Scientist: The binder covers a patch of strands, loops and a short helical stretch on a glyoxalase-like domain protein from Sphingomonadaceae.

The target is: MLDYSKVFHTGVLVPDLDEAMAFYARTLGLKFAEPFTLEAFPVWTPEAGLKTITNRFTISCEGPVRLELQQGEAGSFFDAAASRGDHVGLWVDEVAGTVDDLTAQGWSVIAAGAAPEERWGPFAYVRPAGGGMVVELASSMLRPAFERWWQGGPLTLD

The starting minibinder, 63 residues long, is: SEEEKEFLRKFQEWFLRFRKGRSKEEALEAAEEKLEEAVEEGIIPEESARNLLFEMKAITIFR

How do they meet?

Colleague: The binder's third helix and tail lie across target residues that include Phe36, Glu39, Pro122 and Leu157, with its first helix alongside. All the structures and effects we discuss come from a model and, however plausible, remain unverified.

Scientist: Taking the best design so far as our template, what does Leu8Arg + Phe54Tyr + Lys57Tyr do?

Colleague: It is predicted to diminish binding. In the template, Leu8 grazes the target's Glu39 and Ala40, Phe54 rests against its Phe36 and Leu155 to Leu157, and Lys57 hydrogen-bonds to its Leu157 backbone. The candidate has no reliable placement, and no single change can be blamed.

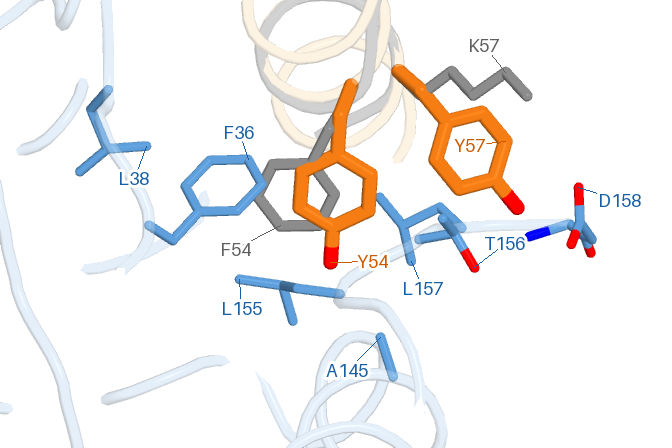
Phe54Tyr and Lys57Tyr laid onto the template's pose near target Phe36 and Leu157, with old side chains gray, new ones orange and target residues blue. Each close-up shows one of several predicted models, with close polar atoms joined by dashes; the description keeps to bonds found in a majority of the models.

Scientist: What about Arg19Lys, in the first helix?

Colleague: Predicted binding hardly moves. Arginine only brushes the target's Glu118, and lysine keeps the charge but finds no lasting partner. Arg19 stays.

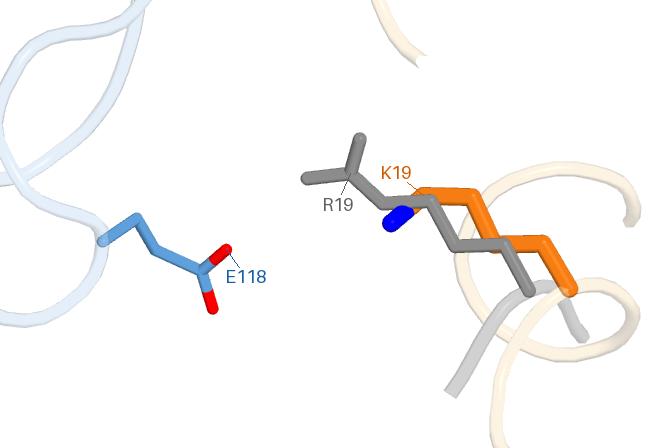
Arg19Lys beside target Glu118.

Scientist: And Lys57Ala, in the third helix?

Colleague: This candidate is expected to bind about as well, so the template stands. Alanine gives up the hydrogen bond to the target's Leu157 backbone but still touches that residue, suggesting the bond is dispensable.

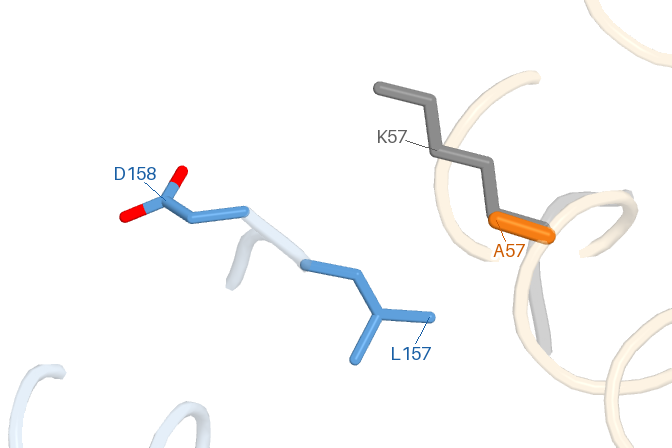
Lys57Ala with target Leu157 and Asp158.

Scientist: How does Phe62Val fare, in the tail?

Colleague: It is predicted to boost binding greatly, and becomes the template. Phenylalanine lies against the target's Gly121, Pro122 and Ser139, while valine keeps the Gly121 and Pro122 contacts. A compact side chain may sit more easily against this loop, though the contacts alone don't explain the gain.

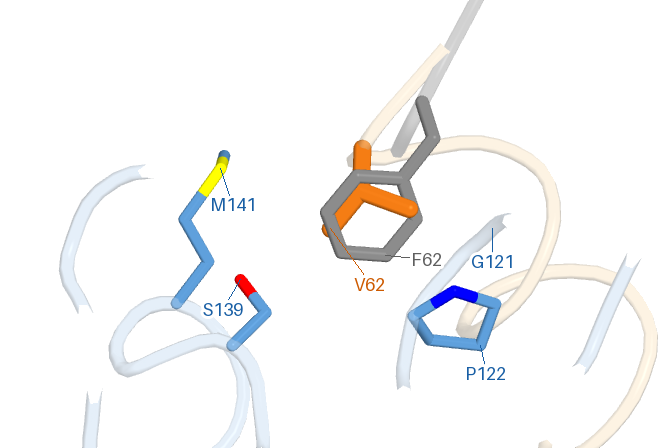
Phe62Val among target Gly121, Pro122, Ser139 and Met141.

Scientist: What happens with Gln12Lys + Ile59Arg + Val62Met?

Colleague: We expect a weaker binder, and keep the template. Lys12 loses glutamine's hydrogen bond to the target's Ala40 backbone. Arg59 trades isoleucine's contact with target Phe41 for Pro122 and a bond to the Gly113 backbone, while Met62 reaches target Ser139. The binder's Ser48 also lets go of target Glu39. The individual effects can't be separated.

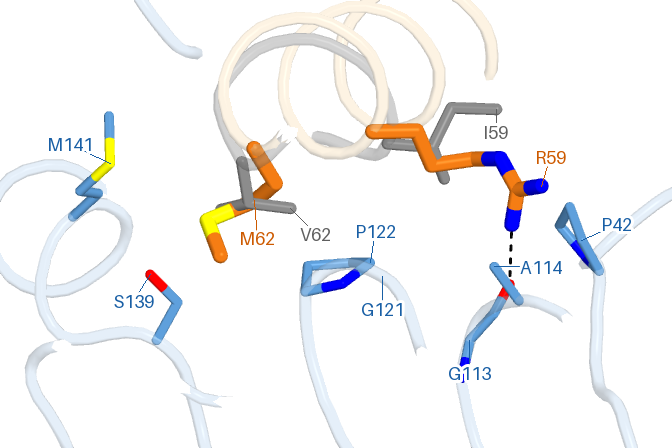
Val62Met and Ile59Arg near target Pro42, Gly113, Pro122 and Ser139.

Scientist: What does Glu55Pro do in the third helix?

Colleague: It is predicted to diminish binding sharply. Glutamate hydrogen-bonds to the target's backbone from Glu39 to Phe41, whereas with proline the model finds no convincing arrangement. Proline cannot make those bonds and probably distorts the helix.

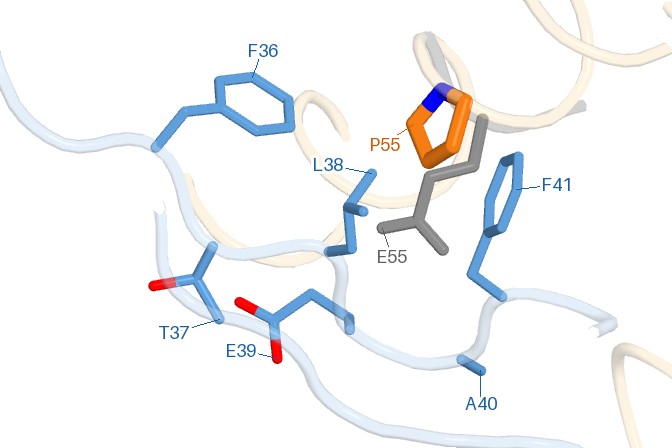
Glu55Pro laid onto the template's pose beside target Leu38 to Phe41.

Scientist: And Ser48Arg, earlier in that helix?

Colleague: A much weaker binder is expected. Serine hydrogen-bonds to the target's Glu39. Arginine might seem a natural partner for that acid, but the candidate has no dependable pose, perhaps because the long side chain lacks room.

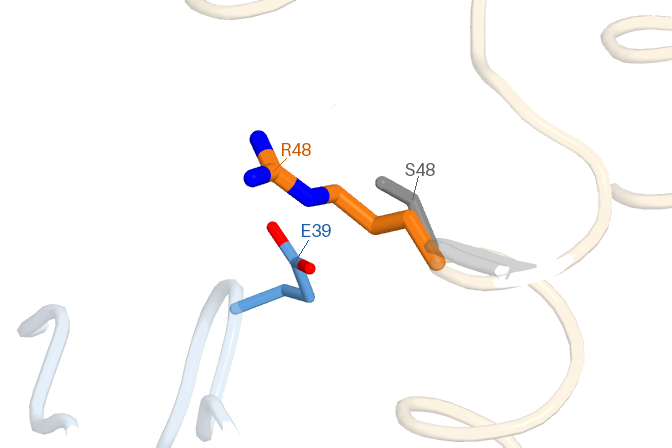
Ser48Arg laid onto the template's pose beside target Glu39.

Scientist: How about Glu55Tyr?

Colleague: The prediction is a large boost in binding, making this the template. Tyrosine gives up glutamate's backbone bonds, lies against the target's Phe41, Pro42, Gly113, Pro122 and Phe123, and hydrogen-bonds to the Gly113 backbone. This largely nonpolar surface plausibly prefers a ring to a charge. The binder also shifts, so its Ser48 leaves target Glu39 and its Arg19 forms a salt bridge with target Glu118.

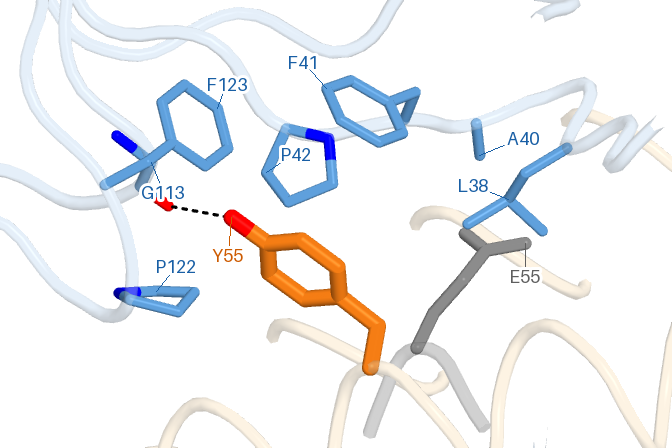
Glu55Tyr among target Phe41, Pro42, Gly113, Pro122 and Phe123.

Scientist: What comes of Lys5Gln + Leu8Val + Arg50Thr?

Colleague: Together they are predicted to diminish binding heavily. Gln5 only skims the target's Glu39, which lysine rests against, while Val8 retains leucine's contact with target Ala40. Thr50 loses arginine's salt bridge to target Glu34 and most of its packing on Pro154 and Thr156. That loss is a plausible cause, but it isn't isolated.

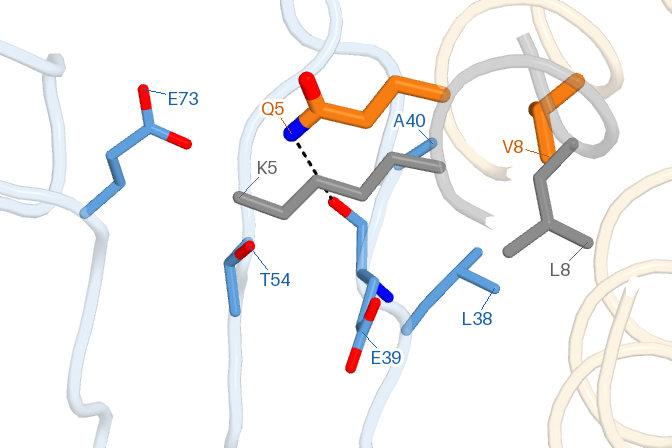
Lys5Gln and Leu8Val near target Glu39, Ala40, Thr54 and Glu73.

Scientist: And Gln12Phe, in the first helix?

Colleague: Expected binding is essentially unchanged, so it isn't adopted. Phenylalanine keeps the contact with the target's Pro42 but cannot hydrogen-bond to the Ala40 backbone. Nonpolar packing may make up the difference.

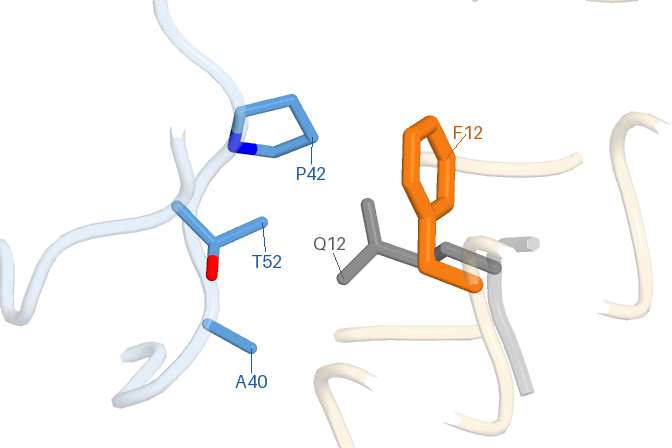
Gln12Phe with target Ala40, Pro42 and Thr52.

Scientist: What does Ala58Leu do, late in the third helix?

Colleague: It yields what is expected to be a far weaker binder. Both side chains touch the target's Pro122 and Leu142, but with leucine the binder's Arg50 loses target Glu34, Pro154 and Thr156. The extra bulk may lever the helix away.

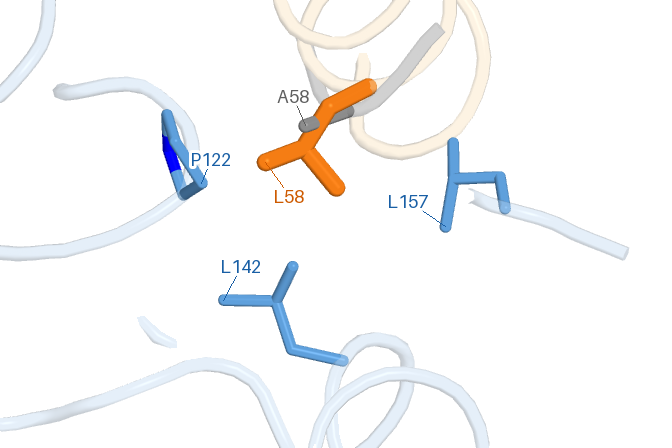
Ala58Leu near target Pro122, Leu142 and Leu157.

Scientist: What about Lys5Val?

Colleague: It makes no real difference to predicted binding, and the template stays. Valine leans on the target's Glu39 as lysine does, so a positive charge seems unnecessary here.

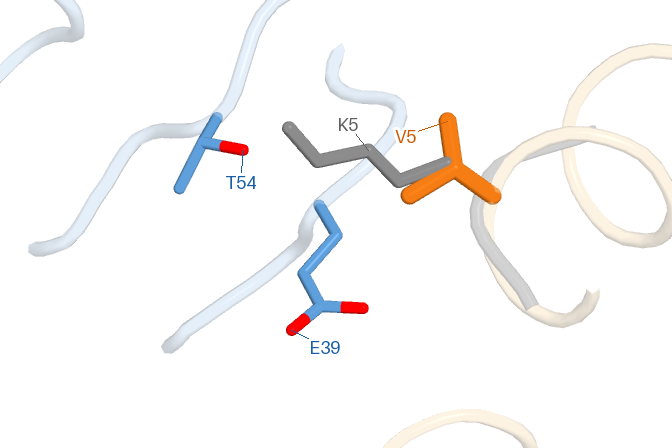
Lys5Val beside target Glu39 and Thr54.

Scientist: And Phe54Tyr by itself?

Colleague: That is predicted to diminish binding severely. Phenylalanine nestles among the target's Phe36, Leu155, Thr156 and Leu157, but the tyrosine candidate cannot be placed with confidence. The added hydroxyl probably lacks space or a polar partner. It may also account for the earlier combination containing this change.

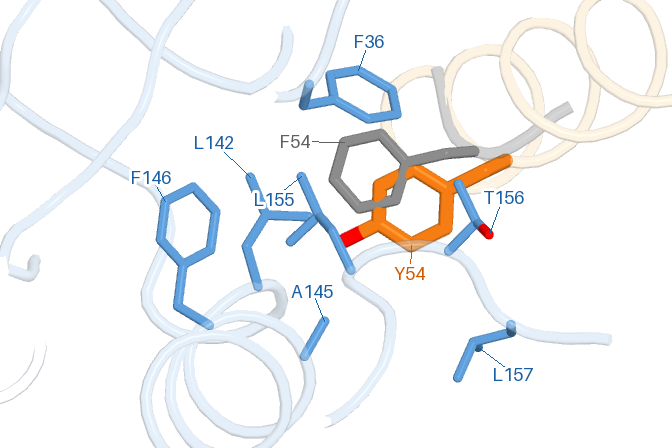
Phe54Tyr among target Phe36, Phe146, Leu155 and Leu157.

Scientist: How does Lys5Val + Gln12Phe + Tyr55Val do?

Colleague: It is expected to be a stronger binder, and becomes the template. Val5 still touches the target's Glu39, and Phe12 lies on its Pro42 and Thr52. Val55 gives up tyrosine's reach to target Gly113, Pro122 and Phe123, settling on Leu38, Phe41 and Pro42. The binder's Arg9 gains a hydrogen bond to the target's Glu39 backbone. Lys5Val and Gln12Phe are each neutral alone, which points toward Val55, but the changes may depend on one another.

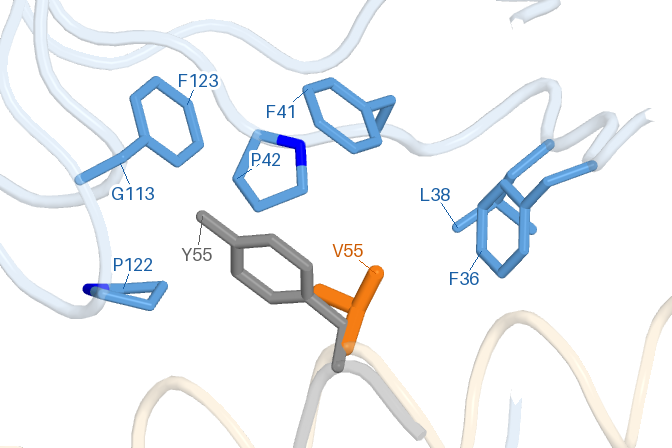
Tyr55Val near target Leu38, Phe41, Pro42 and Pro122.

Scientist: What about Phe54Trp?

Colleague: Predicted binding diminishes steeply. Tryptophan keeps phenylalanine's neighbours and adds the target's Phe146, but the binder's Arg9 loses target Glu39 and Ala40. Taken with tyrosine, this suggests a pocket that accepts little beyond phenylalanine's size.

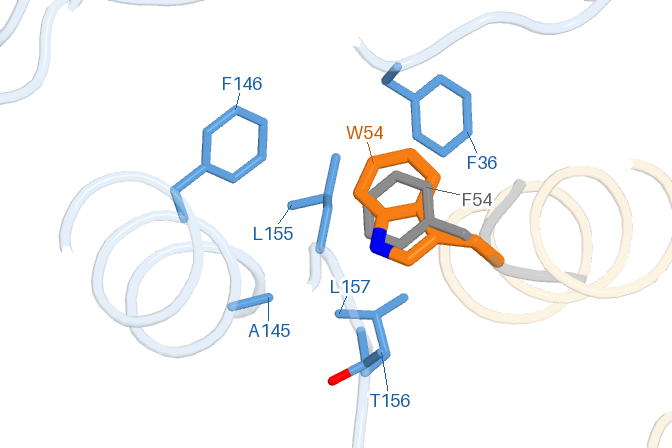
Phe54Trp among target Phe36, Phe146, Leu155 and Leu157.

Scientist: And Leu52Met, in the third helix?

Colleague: We expect neither a stronger nor a weaker binder, so leucine stays. Both nonpolar side chains rest on the target's Leu38. The binder's Arg9 loses the same contacts here, so that loss alone is unlikely to explain the tryptophan result.

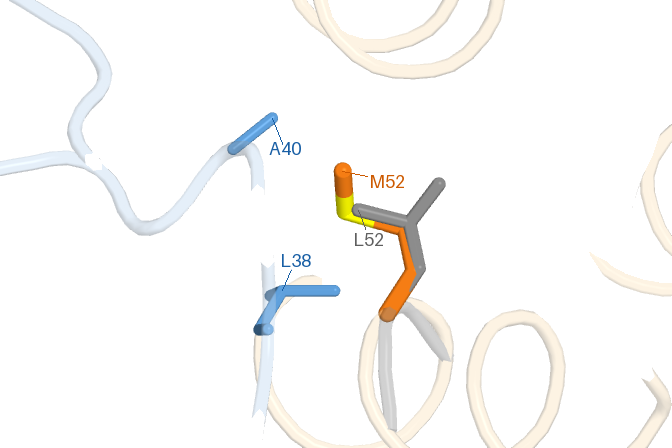
Leu52Met beside target Leu38 and Ala40.

Scientist: What does Ile61Tyr do, at the end of that helix?

Colleague: Binding is predicted to stay about level, and the template is retained. Isoleucine sits against the target's Met141 and Leu157, while tyrosine merely grazes Met141, so this packing appears to contribute little.

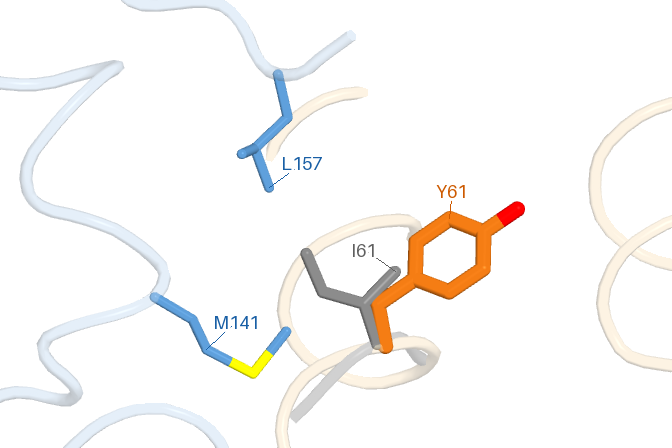
Ile61Tyr near target Met141 and Leu157.

Scientist: Which design comes out best overall?

Colleague: The one carrying Lys5Val + Gln12Phe + Tyr55Val + Phe62Val. It is expected to be a far stronger binder than the start, and its interface is modelled with confidence.

Its sequence is: SEEEVEFLRKFFEWFLRFRKGRSKEEALEAAEEKLEEAVEEGIIPEESARNLLFVMKAITIVR

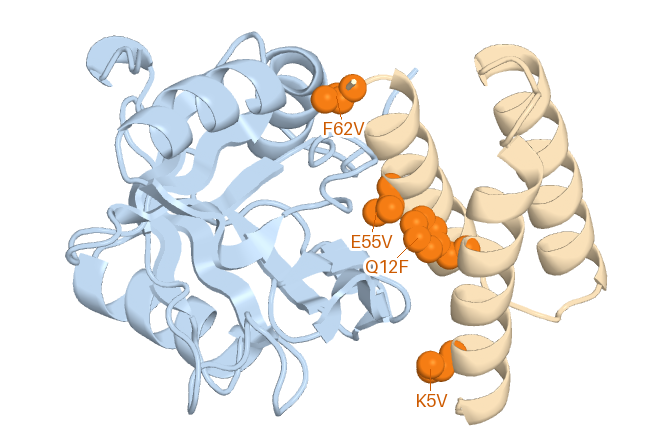
The whole final complex, with the target pale blue, the binder pale orange and side chains that differ from the start as orange spheres.

Scientist: So what does this target want from a binder?

Colleague: The predictions favor closely fitted nonpolar side chains along the binder's third helix and tail. That means phenylalanine at 54 against target Phe36 and Leu155 to Leu157, and a small alanine at 58 against target Pro122 and Leu142. Position 55, facing target Phe41 and Pro42, does better with tyrosine than glutamate, and the best design has valine there alongside Val5 and Phe12. Valine suits 62, against target Gly121 and Pro122.

Around that core, the binder's Arg9, Arg19 and Arg50 pair with the target's Glu73, Glu118 and Glu34 respectively, though their individual worth is unsettled. Binder positions 5, 12, 19, 52, 57 and 61 each tolerate a substitution. The predictions argue against tyrosine or tryptophan at 54, proline at 55, leucine at 58 and, at least in the earlier pose, arginine at 48.